# Substitutions in a nanobody against a bacterial metal-binding protein

Target, a bacterial metal-binding protein or one domain of it: MEPPKELEGHRFVGDKRIQRVHDLDSCAHEDVIGGICTSRSYATFGPDELREARNRGYKPAACCS

Starting nanobody (VHH): QVQLVESGGGLVRTGGSLRLSCAASGSLSGMRARKWYRQAPGLQREWIATINIHGKAGYASSVEGRFTGSRENEETVYLYLNNLEPEDTAVYYCEVRDYEVKKAYWGQGTQVTVSS

In silico complex, binder last:
Amino acid sequence: MEPPKELEGHRFVGDKRIQRVHDLDSCAHEDVIGGICTSRSYATFGPDELREARNRGYKPAACCS
Amino acid sequence: QVQLVESGGGLVRTGGSLRLSCAASGSLSGMRARKWYRQAPGLQREWIATINIHGKAGYASSVEGRFTGSRENEETVYLYLNNLEPEDTAVYYCEVRDYEVKKAYWGQGTQVTVSS
Repeated sequence: MEPPKELEGHRFVGDKRIQRVHDLDSCAHEDVIGGICTSRSYATFGPDELREARNRGYKPAACCS
Repeated sequence: QVQLVESGGGLVRTGGSLRLSCAASGSLSGMRARKWYRQAPGLQREWIATINIHGKAGYASSVEGRFTGSRENEETVYLYLNNLEPEDTAVYYCEVRDYEVKKAYWGQGTQVTVSS
């Protein structure tokens, strides 16, 4: 099983390189998510909510709509 | 606890088509994205498609244009496999992540075999 294990239990994943947040229930592009994890420039959120990501300056990624 | 069951696999000839189903039994905490992976013998499991909560699908480049994902409801999604090639021979798995209980669930897989 090769989904990124570091993201298990996290719905929202921030791409620090461009300050965009992906909702993994809305994002249909696992390859993009995998690239974020490979870059090692990602964030997770506690609480795991879009509001928290926005409070940290992340905007929703276009591919998650 | 949620159990996923894949079905619809089988033996088809090159150029053939199959419809795979992935049904959840039990209670998810809500509408969740559903992911499809496959694993050929001796290879790593590869992501091939995701169907999001709105029924929109994204695909790996290796299958885009040939495979179509769709959602029936919260519990059940499909993957239509068209124009199959021998390289598509694999066990096909579905996965769902339920973020409220912080668990990932996998099915046991369904075998797809494409003969030349």

The site consisted mostly of loops and was rich in acidic residues. It spanned two stretches of the target, M1 to R11 and L24 to D31. Residues are numbered sequentially along each chain, not by an antibody scheme. All structures and outcomes were computed, and none was confirmed by experiment.

In the starting model, the binder's CDR1 formed salt bridges from R32 to target D25 and from K35 to target E30. CDR2 lay against target D25, S26 and A28, while CDR3 covered target E8 to R11 and also reached D25. Framework residues met target E2, P3 and H29 to D31. Each variant was built on, and compared with, the best design up to that point, called the working design.

## Y99F

The Y99F variant's predicted grip on the target was about as tight as before. In CDR3, Y99 rested against target G9, H10, R11 and D25. Phenylalanine kept these contacts and added target L24, suggesting that the hydroxyl was dispensable. The starting sequence remained the working design.

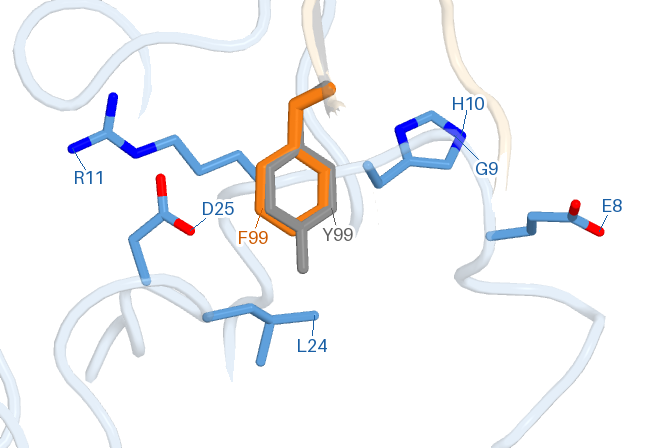
Y99F, with the old side chain in gray, the new one in orange and target E8 to R11, L24 and D25 in blue. The close-ups each come from a single predicted structure, whose polar contacts are dashed; only those that persist from model to model count as bonds in the text.

## T50I and Y99I

T50I with Y99I was predicted to render the binder far less potent at binding the target. T50 in CDR2 had contacted target A28, and Y99 had covered the target loop around H10. The variant could not be placed reliably, so its contacts were unknown. Losing the threonine hydroxyl, the aromatic ring or both may have mattered, and the pair was dropped.

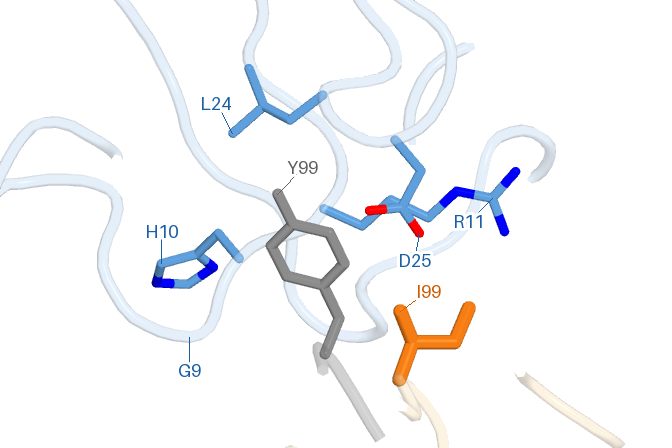
Y99I beside target G9, H10, R11, L24 and D25.

## K35Q and G58N

The variant carrying K35Q and G58N was predicted to bind far less strongly than the working design. Binder K35 had paired with target E30, whereas G58 in CDR2 only grazed target A28 and H29. No dependable bound structure emerged. Neutral glutamine cannot form a salt bridge, and asparagine needs more room than glycine, so either could have contributed. Neither was kept.

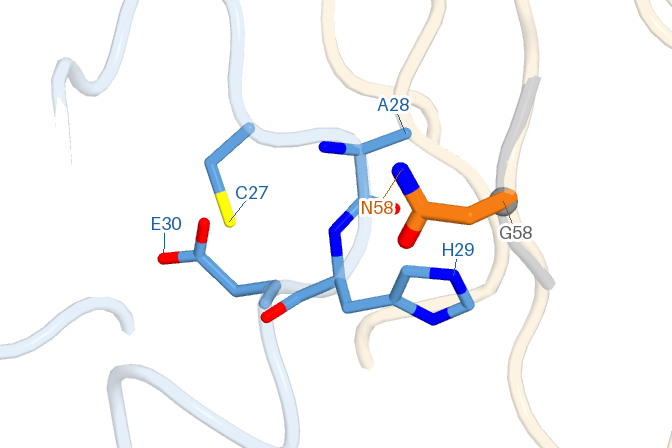
G58N near target C27 to E30, with the variant laid onto the earlier design's pose.

## T50N and Y59F

With T50N and Y59F, the modelled grip was far looser than before. Both CDR2 residues had touched target A28, T50 closely and Y59 only marginally. The variant's placement was too uncertain for contacts to explain the loss, and it was discarded.

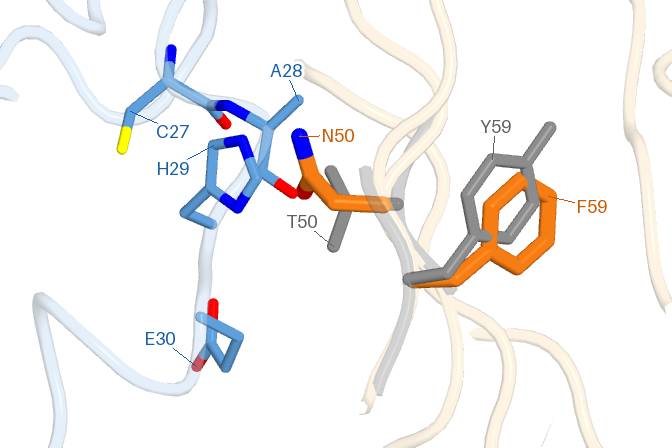
T50N and Y59F near target C27 to E30, overlaid on the earlier design's pose.

## T50N

T50N alone rendered the binder less potent in the prediction and was not retained. Threonine had sat against target A28, but with asparagine the binding geometry was unresolved, so a polar side chain alone appeared insufficient here. The loss was smaller than with the preceding pair, implying that Y59F had added to it.

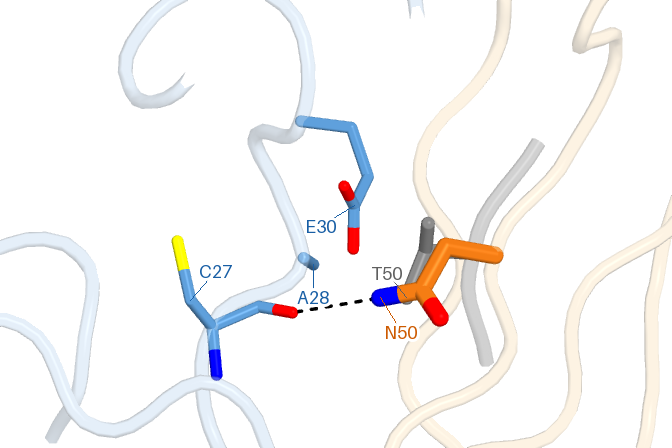
T50N beside target C27, A28 and E30.

## K35R

The K35R variant was predicted to bind more strongly than the working design. Arginine preserved this CDR1 position's packing and salt bridge with target E30 and added a hydrogen bond to the backbone of target L24. Binder R97 also gained a salt bridge to E30. The longer side chain, with its several hydrogen-bond donors, probably allowed R35 to serve a carboxylate and the backbone at once. K35R was carried forward.

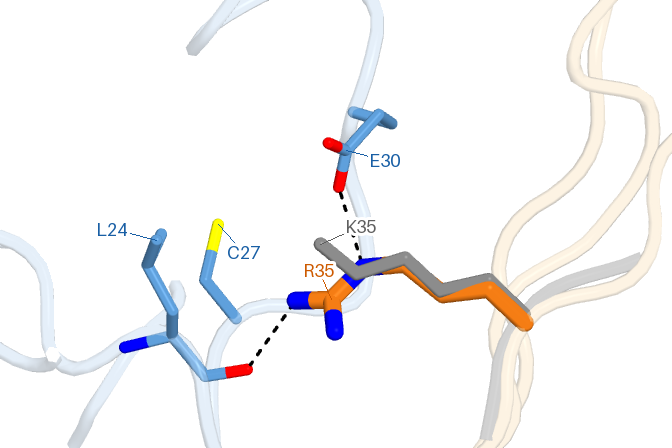
K35R beside target L24, C27 and E30.

## K56W and Y59F

The computed grip of the K56W and Y59F variant was looser than before. Both CDR2 positions merely brushed target A28, before and after substitution, so the contacts did not explain the decline. Both substitutions were set aside.

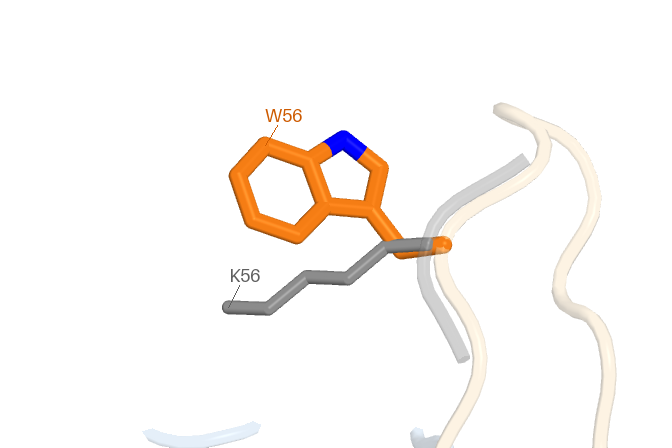
K56W, with no target residue close enough to be drawn.

## R97H

R97H was predicted to make the binder less potent. In CDR3, histidine gave up arginine's salt bridge with target E30 in exchange for packing against target E8 and a hydrogen bond to the backbone of G9. Binder K102 also lost contact with target G9, and binder W106 with target P3. The new contacts apparently did not offset these losses, and the working design was unchanged.

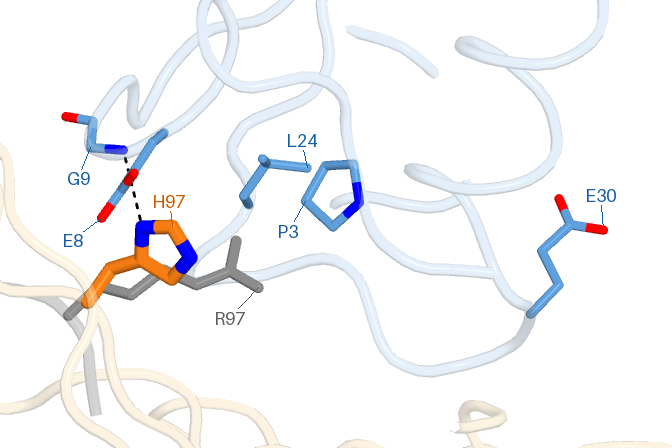
R97H among target P3, E8, G9, L24 and E30.

## T50M and K102Q

With T50M and K102Q, predicted binding was weaker than that of the working design. Methionine extended the contact at position 50 from target A28 to C27, and Q102 in CDR3 touched target G9 as lysine had. However, framework W47 lost a backbone-to-backbone hydrogen bond with target M1. The effects of added bulk and lost positive charge could not be separated, and neither substitution was kept.

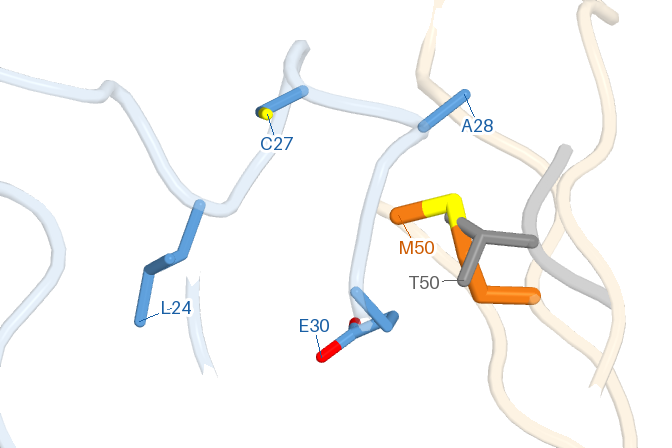
T50M beside target L24, C27, A28 and E30.

## R97H and A104R

Combining R97H with A104R gave a tighter predicted grip than before. H97 again traded the salt bridge with target E30 for contacts with E8 and G9. Farther along CDR3, A104 had made no lasting contact, whereas R104 lay against target P3 and hydrogen-bonded to the backbone of P4. Binder T50 gained a hydrogen bond to target E30, while binder W47 lost contact with target D31.

Because R97H alone had been unfavorable in the same background, A104R accounted for the reversal, probably by securing the target's N-terminal segment. Both substitutions entered the working design.

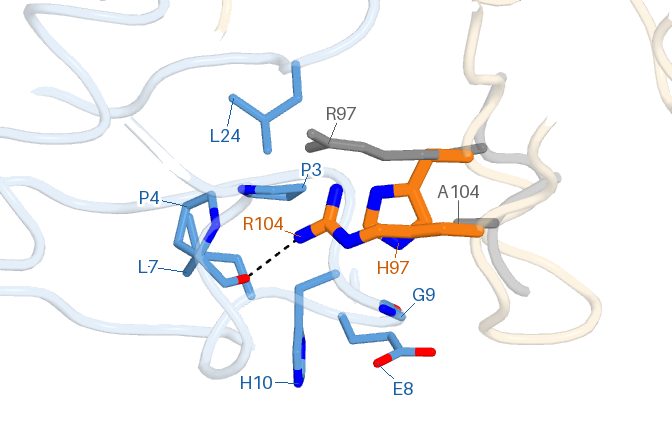
R97H and A104R among target P3, P4, L7 to H10 and L24.

## A33R

A33R rendered the binder far less potent in the model. In CDR1, A33 had fitted against target D25 and hydrogen-bonded to it through the backbone. Arginine instead engaged target L24 and C27 and formed a salt bridge with E30. Binder R35 lost its bond to target L24 and its packing against E30, and binder Y37 left target P3. Despite some new CDR3 contacts, the variant was rejected. R33 appeared to compete for partners that R35 already served.

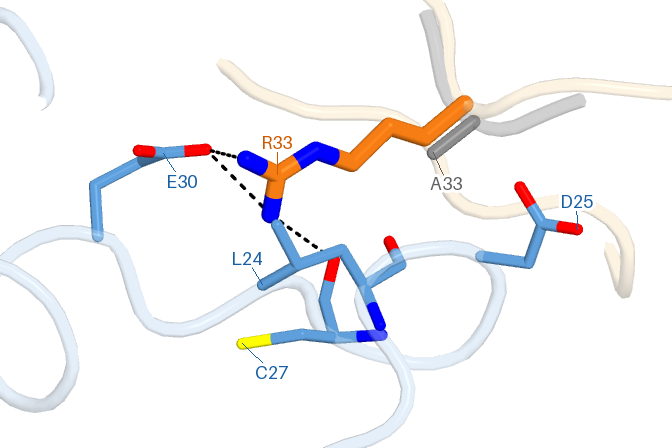
A33R beside target L24, D25, C27 and E30.

## R104K

The R104K variant was predicted to bind far less strongly than the working design. Lysine touched target E8 in place of P3 and P4. The framework also lost the hydrogen bond from the R45 backbone to target E2 and the contact of W106 with target P3. Positive charge alone thus seemed unable to replace arginine's flat guanidinium group, and R104 stayed.

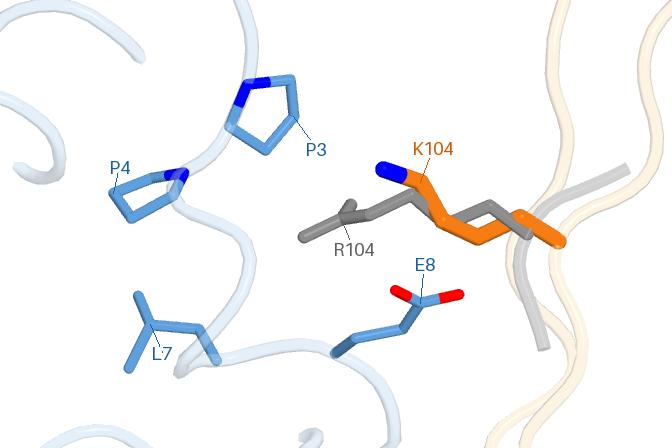
R104K beside target P3, P4, L7 and E8.

## R32S

The R32S variant's modelled grip was looser than before. R32 in CDR1 had formed a salt bridge with target D25 while lying near the like-charged target R11. Serine removed that possible repulsion but scarcely reached D25. The salt bridge was apparently worth more than the repulsion cost, and R32 was retained.

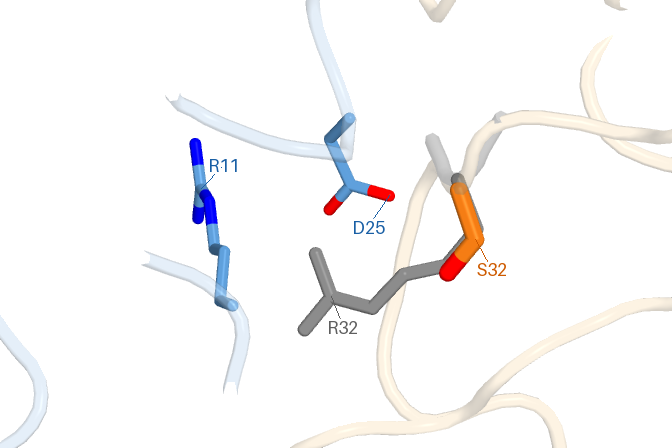
R32S beside target R11 and D25.

## R104L

R104L was predicted to leave the binder less potent and was not adopted. Leucine kept the contact with target P3 but could not hydrogen-bond to P4. Binder Y37 gained contact with target E2, while binder R45 lost its bond to that residue. The penalty was milder than with lysine, suggesting that covering the proline supplied part of arginine's benefit.

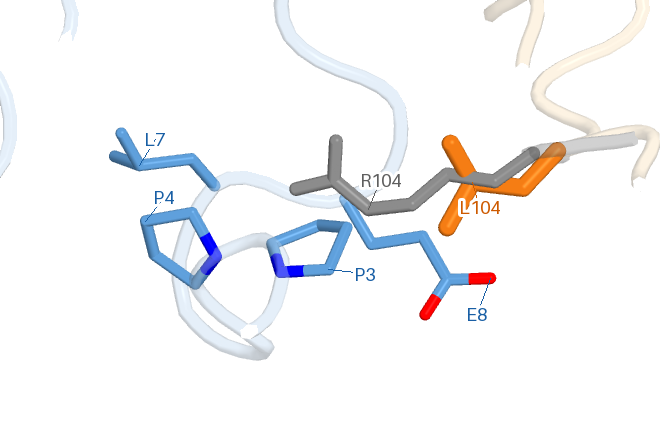
R104L beside target P3, P4, L7 and E8.

## A33D

For the A33D variant, computed binding was far weaker than for the working design. Alanine had sat directly against target D25, and no trustworthy complex was obtained with aspartate. Repulsion between the carboxylates was plausible, but arginine had also fared badly here, so small size seemed the more general requirement. A33 stayed.

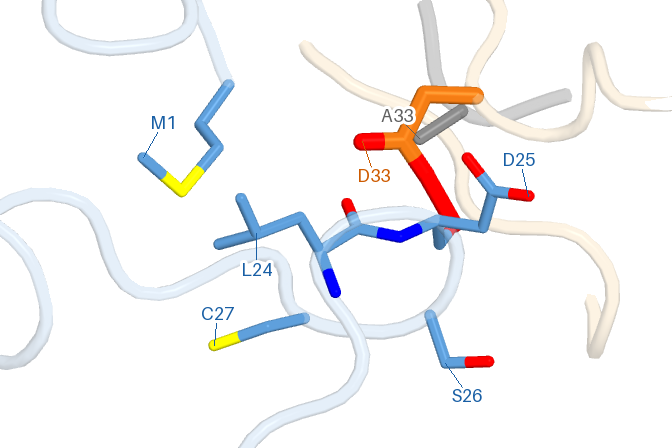
A33D near target M1 and L24 to C27.

## T50V and H97N

With T50V and H97N, the predicted grip loosened. Valine still met target A28 but lacked the hydroxyl that had bonded to target E30. N97 kept histidine's contacts with target E8 and G9 and added a bond to the L7 backbone. Although other CDR3 residues gained contacts, binder R35 lost its packing against target E30, and framework R45 and W47 lost their bonds to target E2 and M1. Neither substitution could be blamed individually, and both were dropped.

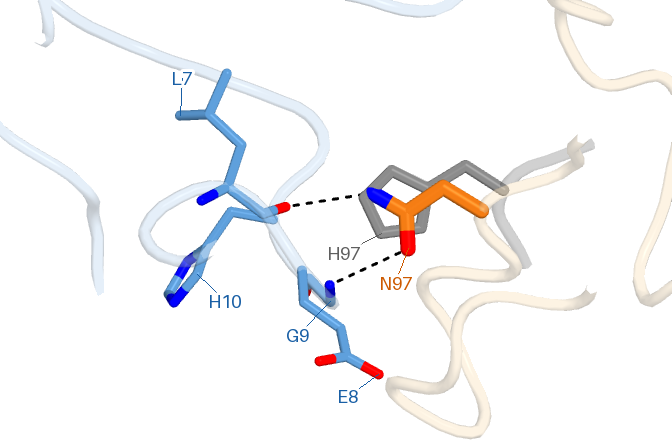
H97N beside target L7, E8, G9 and H10.

## H97R and K102R

H97R with K102R lowered the binder's predicted potency. R97 returned to target E30 at the expense of E8 and G9, while R102 touched target G9 as lysine had. Binder Y99 gained contact with target G9, and binder R104 a salt bridge to target E2. However, framework Y37, R45 and W47 lost interactions with target P3, E2 and M1, respectively. A weaker hold on the N-terminus may have outweighed the new charge pairs, and the variant was discarded.

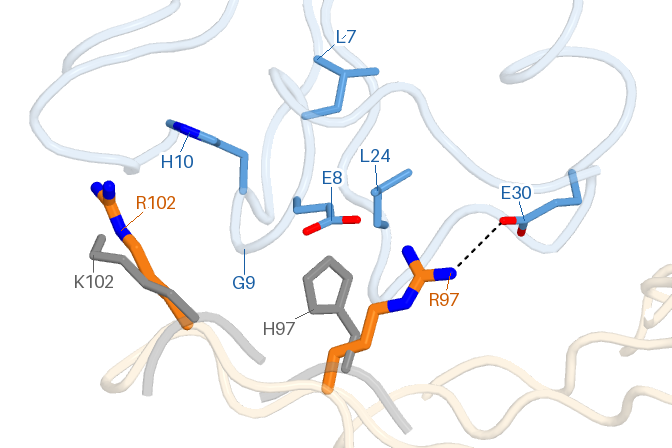
H97R and K102R among target L7 to H10, L24 and E30.

## N52W

The N52W variant was expected to bind far less strongly than the working design. N52 in CDR2 had nestled against target S26 and hydrogen-bonded to its backbone. With tryptophan, the model settled on no reliable arrangement, possibly because the large indole could not fit this close polar contact. N52 was kept.

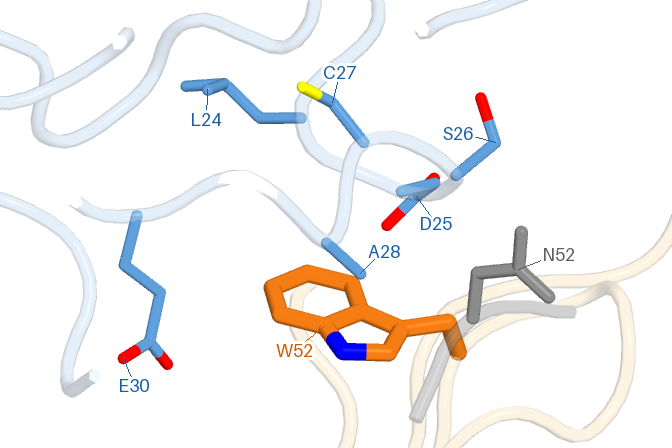
N52W beside target L24 to A28 and E30.

## Y99F in the K35R, R97H and A104R background

In this background, the Y99F variant's predicted grip was tighter than before. Y99 had been touching only target H10 and R11, and phenylalanine added L24 and D25. Binder R45 gained a backbone-to-backbone hydrogen bond with target E2, and binder R104 a salt bridge with target E8. Removing the hydroxyl may have let the ring settle against the hydrophobic L24. Because the same substitution had been neutral in the starting design, its benefit appeared to depend on the intervening changes. Y99F was adopted.

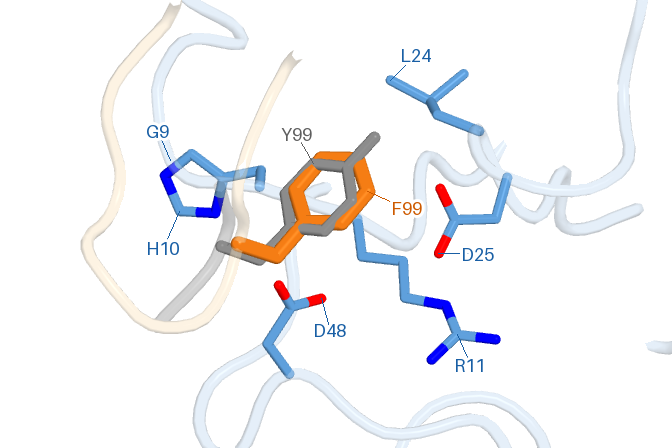
Y99F among target G9, H10, R11, L24, D25 and D48.

## The resulting design

The best design carried K35R, R97H, Y99F and A104R. It was predicted to bind far more strongly than the starting nanobody, and its interface was modelled with confidence.

Final sequence: QVQLVESGGGLVRTGGSLRLSCAASGSLSGMRARRWYRQAPGLQREWIATINIHGKAGYASSVEGRFTGSRENEETVYLYLNNLEPEDTAVYYCEVHDFEVKKRYWGQGTQVTVSS

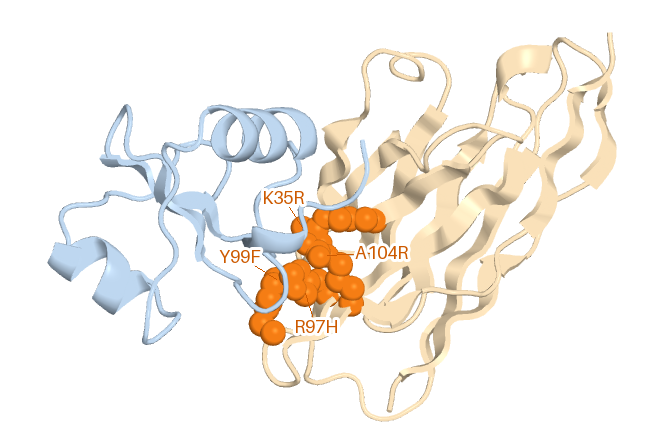
The whole final complex, with the target in pale blue, the binder in pale orange and the side chains that differ from the start as orange spheres.

## What the target wants from a binder

The predictions favored positive side chains facing the target's acidic residues, with binder R32 at target D25 and binder R35 reaching both target E30 and the L24 backbone. Nearby, they favored compact side chains. These were alanine at binder position 33 against target D25, threonine at 50 between target A28 and E30, and asparagine at 52 for the backbone of target S26.

In CDR3, the predictions favored arginine at 104, where it engaged target P3, P4 and E8 and outperformed both lysine and leucine. Histidine at 97, against target E8 and G9, was part of an improvement only alongside that arginine. With these in place, phenylalanine was preferred at 99, spanning target H10, R11, L24 and D25.

The predictions argued against bulk or charge at binder position 33, a large aromatic residue at 52 and loss of the salt bridge at 32. Every variant that replaced binder T50 or Y59 also fell behind, although most carried a second substitution. Several unfavorable variants gained local contacts while framework Y37, R45, W47 or W106 lost theirs with target M1 to P3, so the predictions favored new contacts that left this hold on the target's N-terminus intact.